# Side-chain changes in a minibinder against an anti-sigma factor antagonist

The target was an anti-sigma factor antagonist from Streptomycetaceae.

Target sequence: MPEYALTIEVRTRPVGVTVVALAGELDHHTAPRLHRAVERTAEDLPLVLDLTRLGFCDSVGVAELLFAFRRTRAAGTSLALAGTSPDLGRLLAMAGVDGLLPSHDTVDAAVGALHRGG

Starting binder sequence: PTILDEMKEVAKEKGDENSQKALEVLESITDEDFEEYKREKIPEEDLKPLSEFDLWFEFLAHVLAGDSGRVSEENVDVLIAFIAIIAAVIKARQ

Predicted starting complex, target first:
């Protein structure tokens, strides 16, 4: 099976924030694709993971979000999520990691938070 | 063997520092602790869509967070180790 369940788009905003947009499902089948996509982004820029179109994310998916977080912290930059679903928000809160993965309603809000204030 | 027993064995086999920290947590809990967590913390309607492995992840994160309810930045690697251990158990059961 191809990685048909996950679509990844990467764009760097003019203000110097990388946005990685996910659509579909993030699980053990698709997580390696996200891992590689994040590794190819510029380490010195803040990272927004746009989850607005993500329809499913399990604990393996959460691990990939945490890997991205660790990468940004190791590089001295930051990570934010945009558009987490209620189900994902509950999973993150129950896992106690929502404070490490700040979420914003929109990509523009997340980008703004990371650009000069965050 | 239970999922907990299998996770302990995988953690022992991996042997790295974070897997050893994960093993310490696994050895501090029982299957009954997990069943009680499910009964007390997860509404029954929410249990049906989650796999038992997702539920184990949530429980282990809860145990790791302790009284604070939050996984500290320094414990993120241990949490990631739990997921790797769970993934290995899933693979072994195929």
């Amino acid at each position: 099976m191809p990685e048909y369940a996950l679509t990844i788009e990467v764009r760097t905003r003019p203000v110097g924030v990388t946005v990685v947009a996910l659509a579909g499902e993030l699980d053990h089948h698709t997580a390696p694709r996200l891992h590689r996509a994040v590794e190819r982004t510029a380490e010195d820029l803040p990272l927004v993971l746009d989850l607005t179109r993500l329809g499913f994310c399990d604990s393996v998916g959460v691990a990939e979000l945490l890997f991205a977080f660790r990468r940004t912290r190791a590089a001295g930059t930051s990570l934010a999520l945009a558009g987490t679903s209620p189900d994902l928000g509950r999973l993150l809160a129950m896992a106690g990691v929502d404070g490490l993965l700040p979420s914003h309603d929109t990509v523009d809000a997340a980008v703004g938070a990371l650009h000069r204030g965050g | 063997p239970t999922i907990l027993d299998e996770m302990k064995e995988v953690a022992k086999e991996k042997g790295d520092e974070n897997s050893q920290k994960a093993l310490e947590v696994l050895e501090s809990i029982t299957d009954e602790d997990f069943e009680e967590y499910k009964r007390e913390k997860i509404p029954e309607e929410d249990l049906k869509p989650l796999s038992e492995f997702d539920l184990w992840f949530e429980f282990l994160a809860h145990v790791l967070a302790g009284d604070s309810g939050r996984v500290s930045e320094e414990n993120v690697d241990v949490l990631i180790a739990f997921i790797a251990i769970i993934a290995a158990v899933i693979k072994a059961r195929q």

Nothing was measured in a laboratory: every structure and outcome here was a computed prediction.

## Trial 1: Isoleucine 80 to tyrosine

Changing binder isoleucine 80 to tyrosine was predicted to be unfavorable for binding, so the starting design remained the parent, meaning the best design so far. Ile80 had rested against target Leu66 and Phe67, whereas the variant could not be placed reliably. A bulky ring with a polar tip may have fitted this hydrophobic patch poorly.

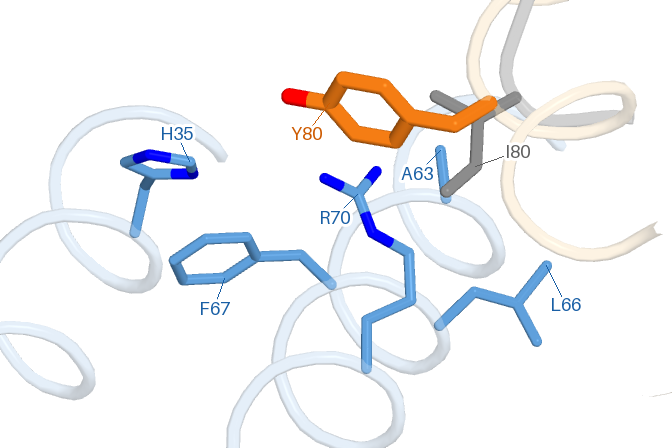
Isoleucine 80 (gray) to tyrosine (orange), with target residues including Leu66, Phe67 and Arg70 in blue. Dashes in these pictures mark polar contacts in a single prediction; the discussion ignores those that don't recur across predictions.

## Trial 2: Glutamate 73 to aspartate, aspartate 77 to tryptophan

With glutamate 73 changed to aspartate and aspartate 77 to tryptophan, the binder was expected to bind worse than the parent. Glu73 had touched target Phe69 and formed a salt bridge with target Arg73, while Asp77 paired with target Arg70. Shortening one acid and removing the other could have disrupted both bridges, but the new pose was uncertain and neither change was isolated.

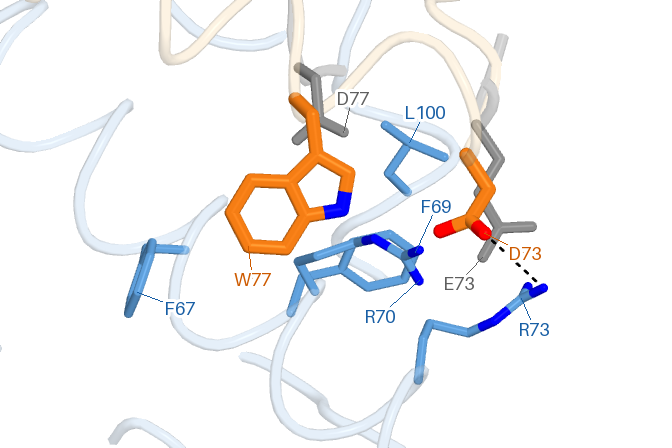
Glutamate 73 to aspartate and aspartate 77 to tryptophan, with target Phe69, Arg70 and Arg73.

## Trial 3: Aspartate 54 to threonine

Against the parent, aspartate 54 to threonine gave weaker predicted binding. Asp54 had hydrogen-bonded to the backbone and side chain of target Ser59, despite lying near the negatively charged target Asp58. Threonine made no consistent contact, suggesting that those bonds were worth more than relief from the repulsion.

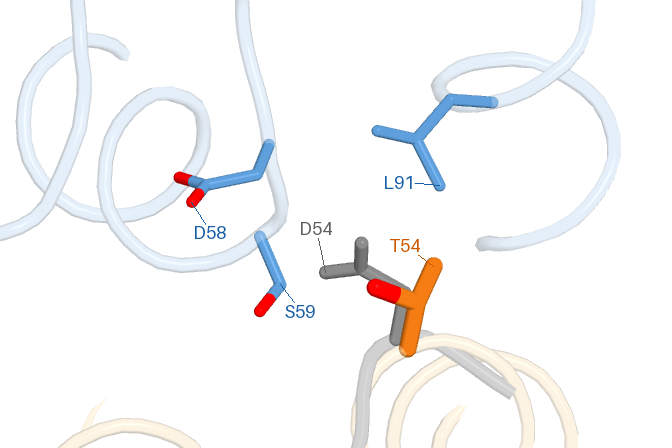
Aspartate 54 to threonine, with target Asp58, Ser59 and Leu91.

## Trial 4: Aspartate 46 to histidine

Aspartate 46 to histidine was computed to be roughly neutral for binding and was not kept. Asp46, in the binder's fourth helix, had lain against target Arg90, which histidine only grazed. That contact apparently contributed little in this parent.

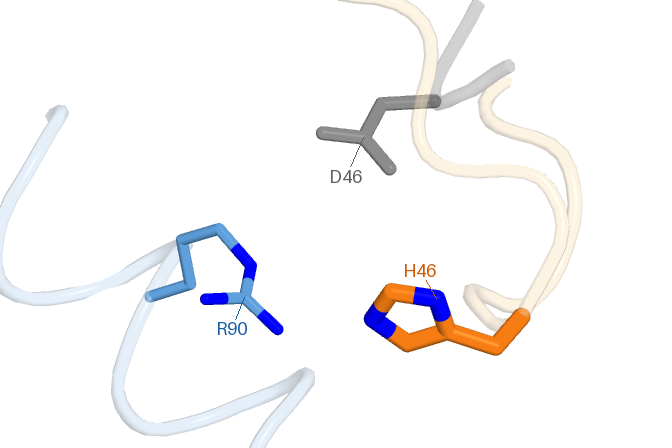
Aspartate 46 to histidine beside target Arg90, with the old binder superimposed on the new pose.

## Trial 5: Aspartate 46 to glutamine

With aspartate 46 changed to glutamine, the binder was predicted to bind about equally well, and the parent stayed. Glutamine also just brushed target Arg90, while binder Asp54 no longer sat close to target Asp58. Two different replacements now suggested a tolerant position.

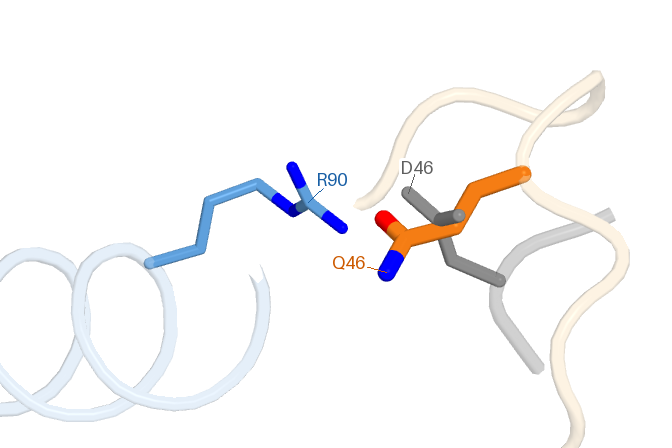
Aspartate 46 to glutamine, with target Arg90.

## Trial 6: Alanine 61 to threonine, arginine 70 to serine

Changing binder alanine 61 to threonine and binder arginine 70 to serine was unfavorable for modelled binding. Ala61 had nestled against target Ala95, and the arginine, in a loop, had skimmed target Gly96 and Gly99. No dependable pose emerged. Branched threonine may have crowded a tight spot, though the loop change could also have been responsible.

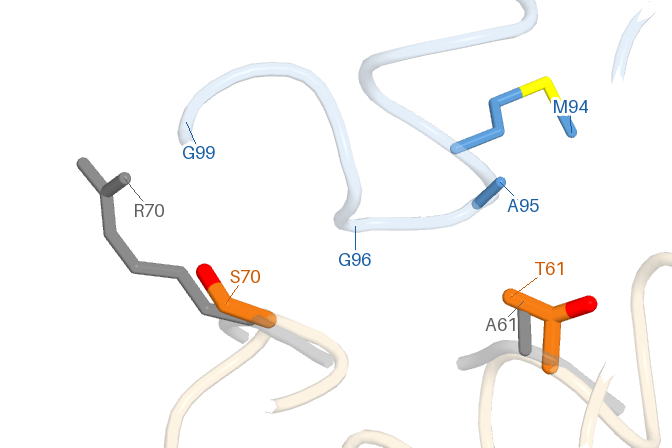
Alanine 61 to threonine and arginine 70 to serine, with target Ala95, Gly96 and Gly99.

## Trial 7: Valine 76 to glutamate

Compared with the parent, valine 76 to glutamate was predicted to bind more weakly. Val76, in the binder's sixth helix, had contacted target Leu66 and Arg70. The variant's placement was unclear, but the cost of burying a charge beside leucine may have outweighed any attraction to arginine.

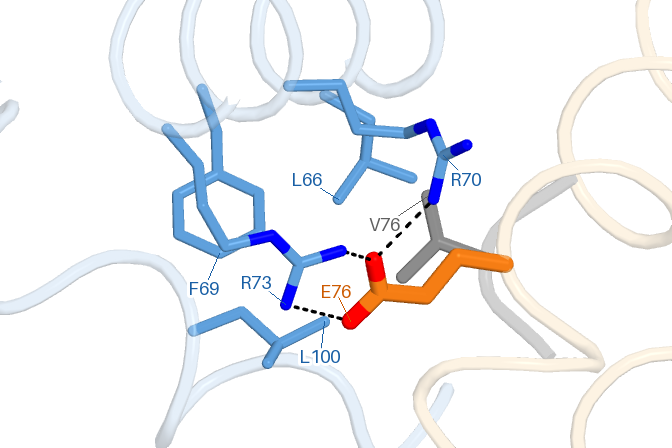
Valine 76 to glutamate, with target Leu66, Phe69, Arg70 and Arg73.

## Trial 8: Aspartate 54 to histidine, aspartate 77 to glutamate

Aspartate 54 to histidine together with aspartate 77 to glutamate was computed to be unfavorable for binding. The original acids had engaged target Ser59 and Arg70, respectively, and their replacements could not be positioned with confidence. Losing the serine hydrogen bonds would echo trial 3, although the paired changes left the cause open.

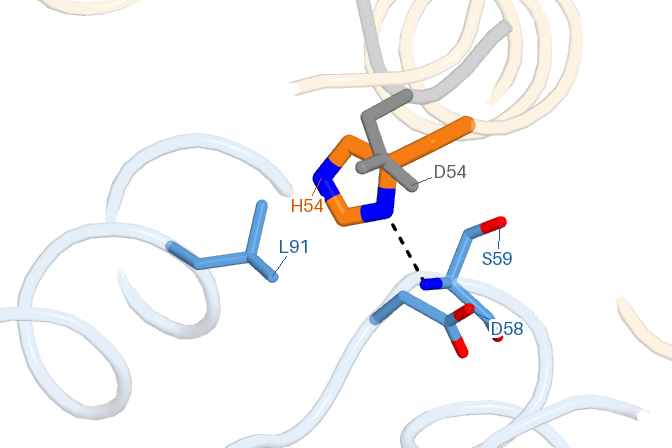
Aspartate 54 to histidine, with target Asp58, Ser59 and Leu91.

## Trial 9: Valine 76 to alanine, leucine 79 to methionine

After valine 76 was changed to alanine and leucine 79 to methionine, the binder was expected to bind worse. Both original side chains had leaned on target Leu66. A smaller residue alongside a more flexible one perhaps covered that leucine less well, but there was no trustworthy pose to check.

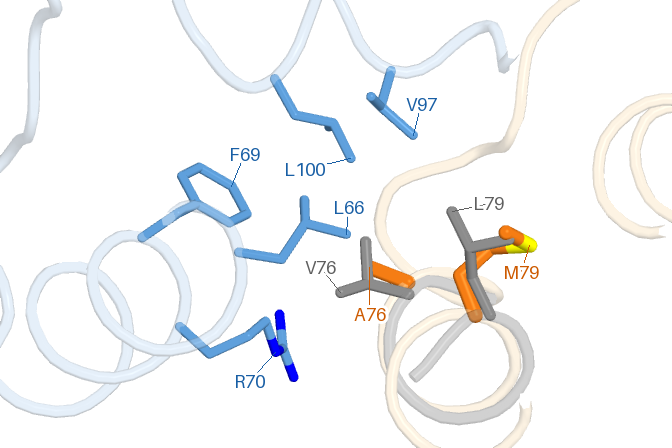
Valine 76 to alanine and leucine 79 to methionine, with target Leu66, Arg70 and Val97.

## Trial 10: Aspartate 77 to asparagine

Relative to the parent, aspartate 77 to asparagine weakened predicted binding. Asparagine is nearly the same size but lacks the charge needed for the salt bridge to target Arg70. Although the variant's pose was uncertain, the comparison suggested that negative charge mattered here.

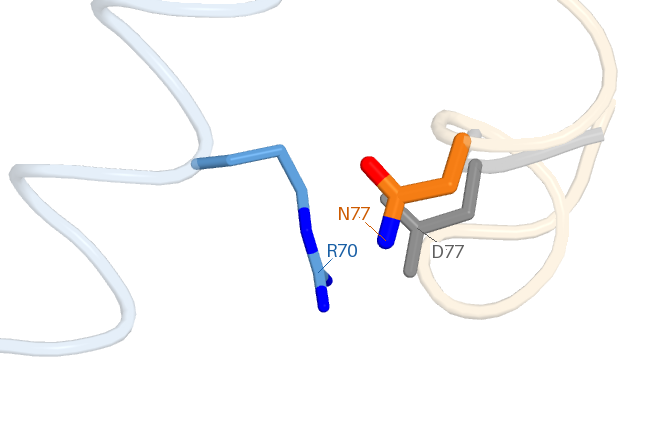
Aspartate 77 to asparagine, with target Arg70.

## Trial 11: Leucine 79 to isoleucine

Leucine 79 to isoleucine was about neutral for predicted binding and was not carried forward. Either isomer reached target Leu66, so the exact branching seemed unimportant. An added contact between binder Ile83 and target Ser59 brought no evident benefit.

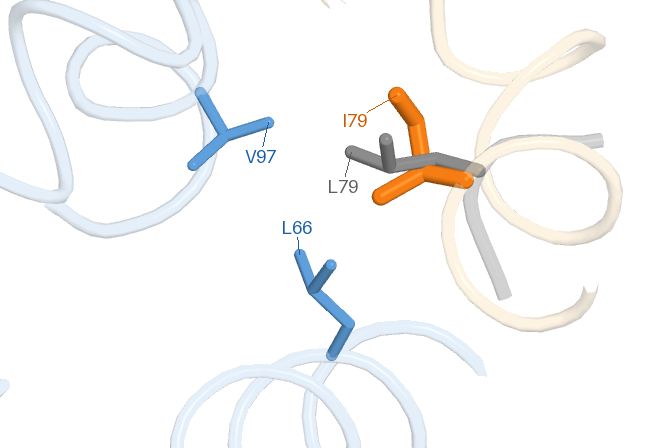
Leucine 79 to isoleucine, with target Leu66 and Val97.

## Trial 12: Aspartate 77 to glutamate, isoleucine 80 to lysine

With aspartate 77 changed to glutamate and isoleucine 80 to lysine, the binder was predicted to bind far worse than the parent, still the starting design. No reliable arrangement was found. Glutamate preserved the charge that had paired with target Arg70, so the likelier problem was a charged lysine where isoleucine had met target Leu66 and Phe67, though this was not tested alone.

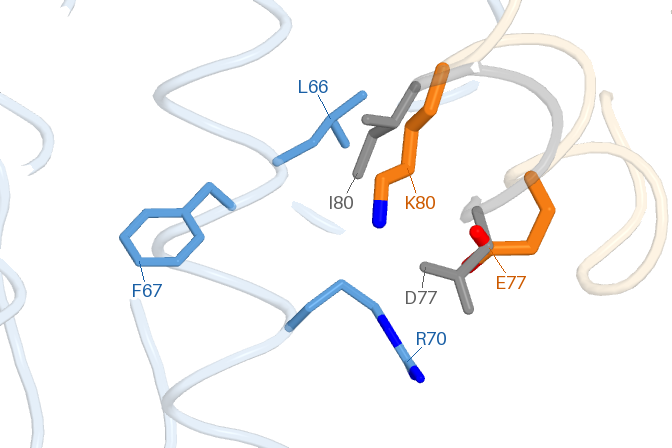
Aspartate 77 to glutamate and isoleucine 80 to lysine, with target Leu66, Phe67 and Arg70.

## Trial 13: Glutamate 58 to leucine

Against the parent, binder glutamate 58 to leucine gave far stronger predicted binding, and the variant became the new parent. Glu58, in the fifth helix, had pressed a charged side chain against target Leu91 and Met94. Leucine kept those contacts and added target Ala95, while binder Ile83 picked up target Ser59. The gain probably came from covering a nonpolar surface without having to strip water from a carboxylate.

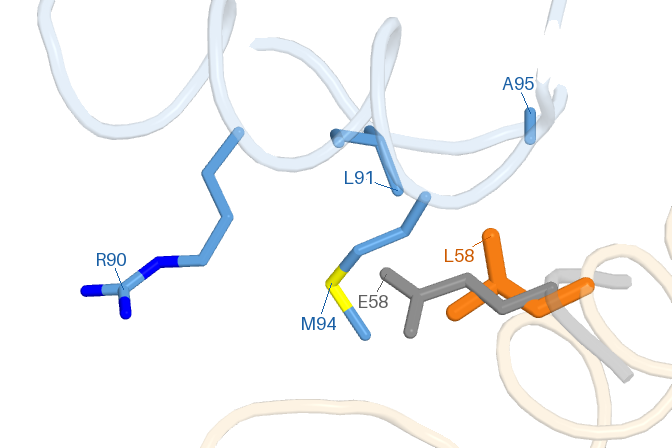
Glutamate 58 to leucine, with target Leu91, Met94 and Ala95.

## Trial 14: Aspartate 77 to glutamate, isoleucine 80 to leucine

Aspartate 77 to glutamate with isoleucine 80 to leucine was predicted to be favorable for binding, and both joined Leu58 in the parent. Glu77 retained the salt bridge to target Arg70 and also lay against that residue. Leu80 kept target Phe67 but exchanged Leu66 for Ala63 and Arg70.

Elsewhere, binder Phe53 gained target Ser59 and Val60, binder Val76 lost target Leu66 and Arg70, and binder Ile83 lost target Ser59. The interface seemed to have resettled, and this trial alone could credit neither change.

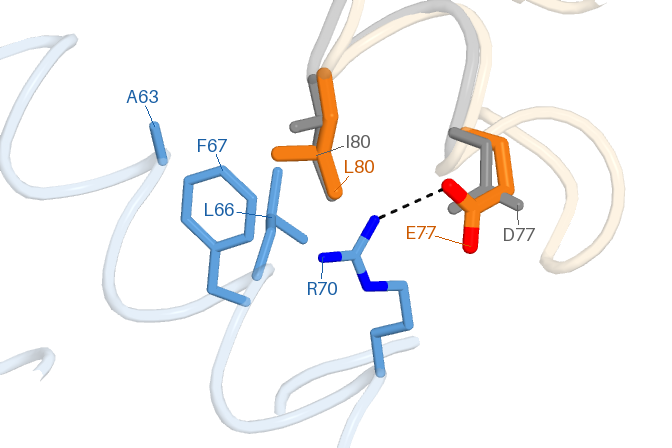
Aspartate 77 to glutamate and isoleucine 80 to leucine, with target Ala63, Leu66, Phe67 and Arg70.

## Trial 15: Leucine 80 to isoleucine

With leucine 80 changed back to isoleucine, the binder was expected to bind worse, so leucine stayed. Isoleucine touched target Leu66 instead of Ala63 while retaining Phe67 and Arg70. Binder Phe53 lost target Ser59 and Val60, and binder Asp54 came near target Asp58. Because Glu77 remained, this reversal isolated a preference for leucine, possibly because its branching seated the helix better.

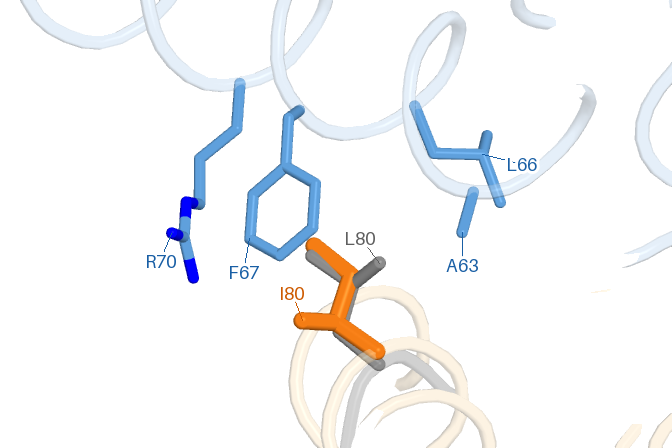
Leucine 80 to isoleucine, with target Ala63, Leu66, Phe67 and Arg70.

## Trial 16: Isoleucine 83 to glycine

Compared with the parent, isoleucine 83 to glycine gave stronger computed binding and was kept. Ile83 had rested on target Ala63, whereas glycine scarcely reached target Val60 and Ala63. Binder Ala87 now met target Val60, and binder Asp54 settled against target Ser59, near the like-charged Asp58. Binder Phe53 lost its packing against target Ser59 and Val60, as did binder Val71 against target Gly96.

Removing bulk may have let the helix approach more closely. However, glycine usually destabilizes helices, and these mixed contacts did not fully explain the gain.

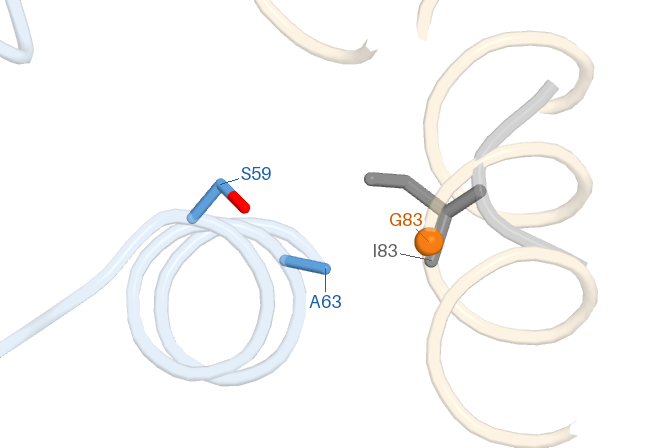
Isoleucine 83 to glycine, with target Ser59 and Ala63.

## The best design and what the target wants

The best design came from trial 16 and combined glutamate 58 to leucine, aspartate 77 to glutamate, isoleucine 80 to leucine and isoleucine 83 to glycine. It had a confidently modelled interface and was predicted to bind far better than the start.

Final binder sequence: PTILDEMKEVAKEKGDENSQKALEVLESITDEDFEEYKREKIPEEDLKPLSEFDLWFLFLAHVLAGDSGRVSEENVEVLLAFGAIIAAVIKARQ

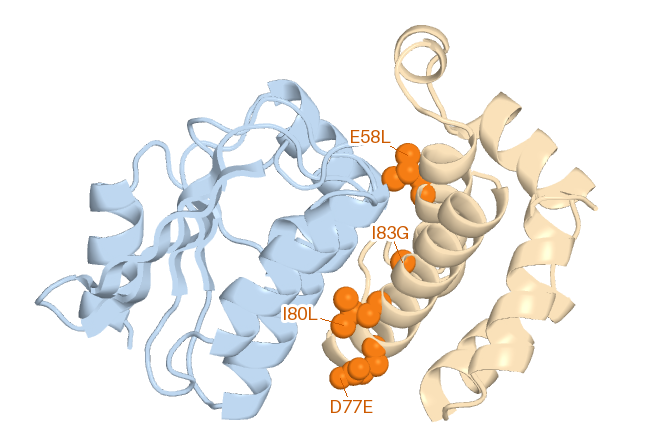
The final complex, with the target pale blue, the binder pale orange and the side chains that differ from the start as orange spheres.

The predictions favored nonpolar side chains on two helical patches of the target. Binder Leu58, the source of the largest gain, covered target Leu91, Met94 and Ala95, with the small binder Ala61 alongside. In the final model, binder Leu80 met target Ala63, Leu66, Phe67 and Arg70. Leucine or isoleucine served at binder position 79, and glycine was preferred to isoleucine at 83.

Around those patches, the predictions favored binder Asp54 for hydrogen bonds to target Ser59, and an acid at 77 for target Arg70. Binder Glu73 kept its bridge to target Arg73 but was never changed alone, while position 46 appeared tolerant. The predictions argued against glutamate at binder positions 58 and 76, tyrosine and probably lysine at 80, and giving up the acids at 54 and 77.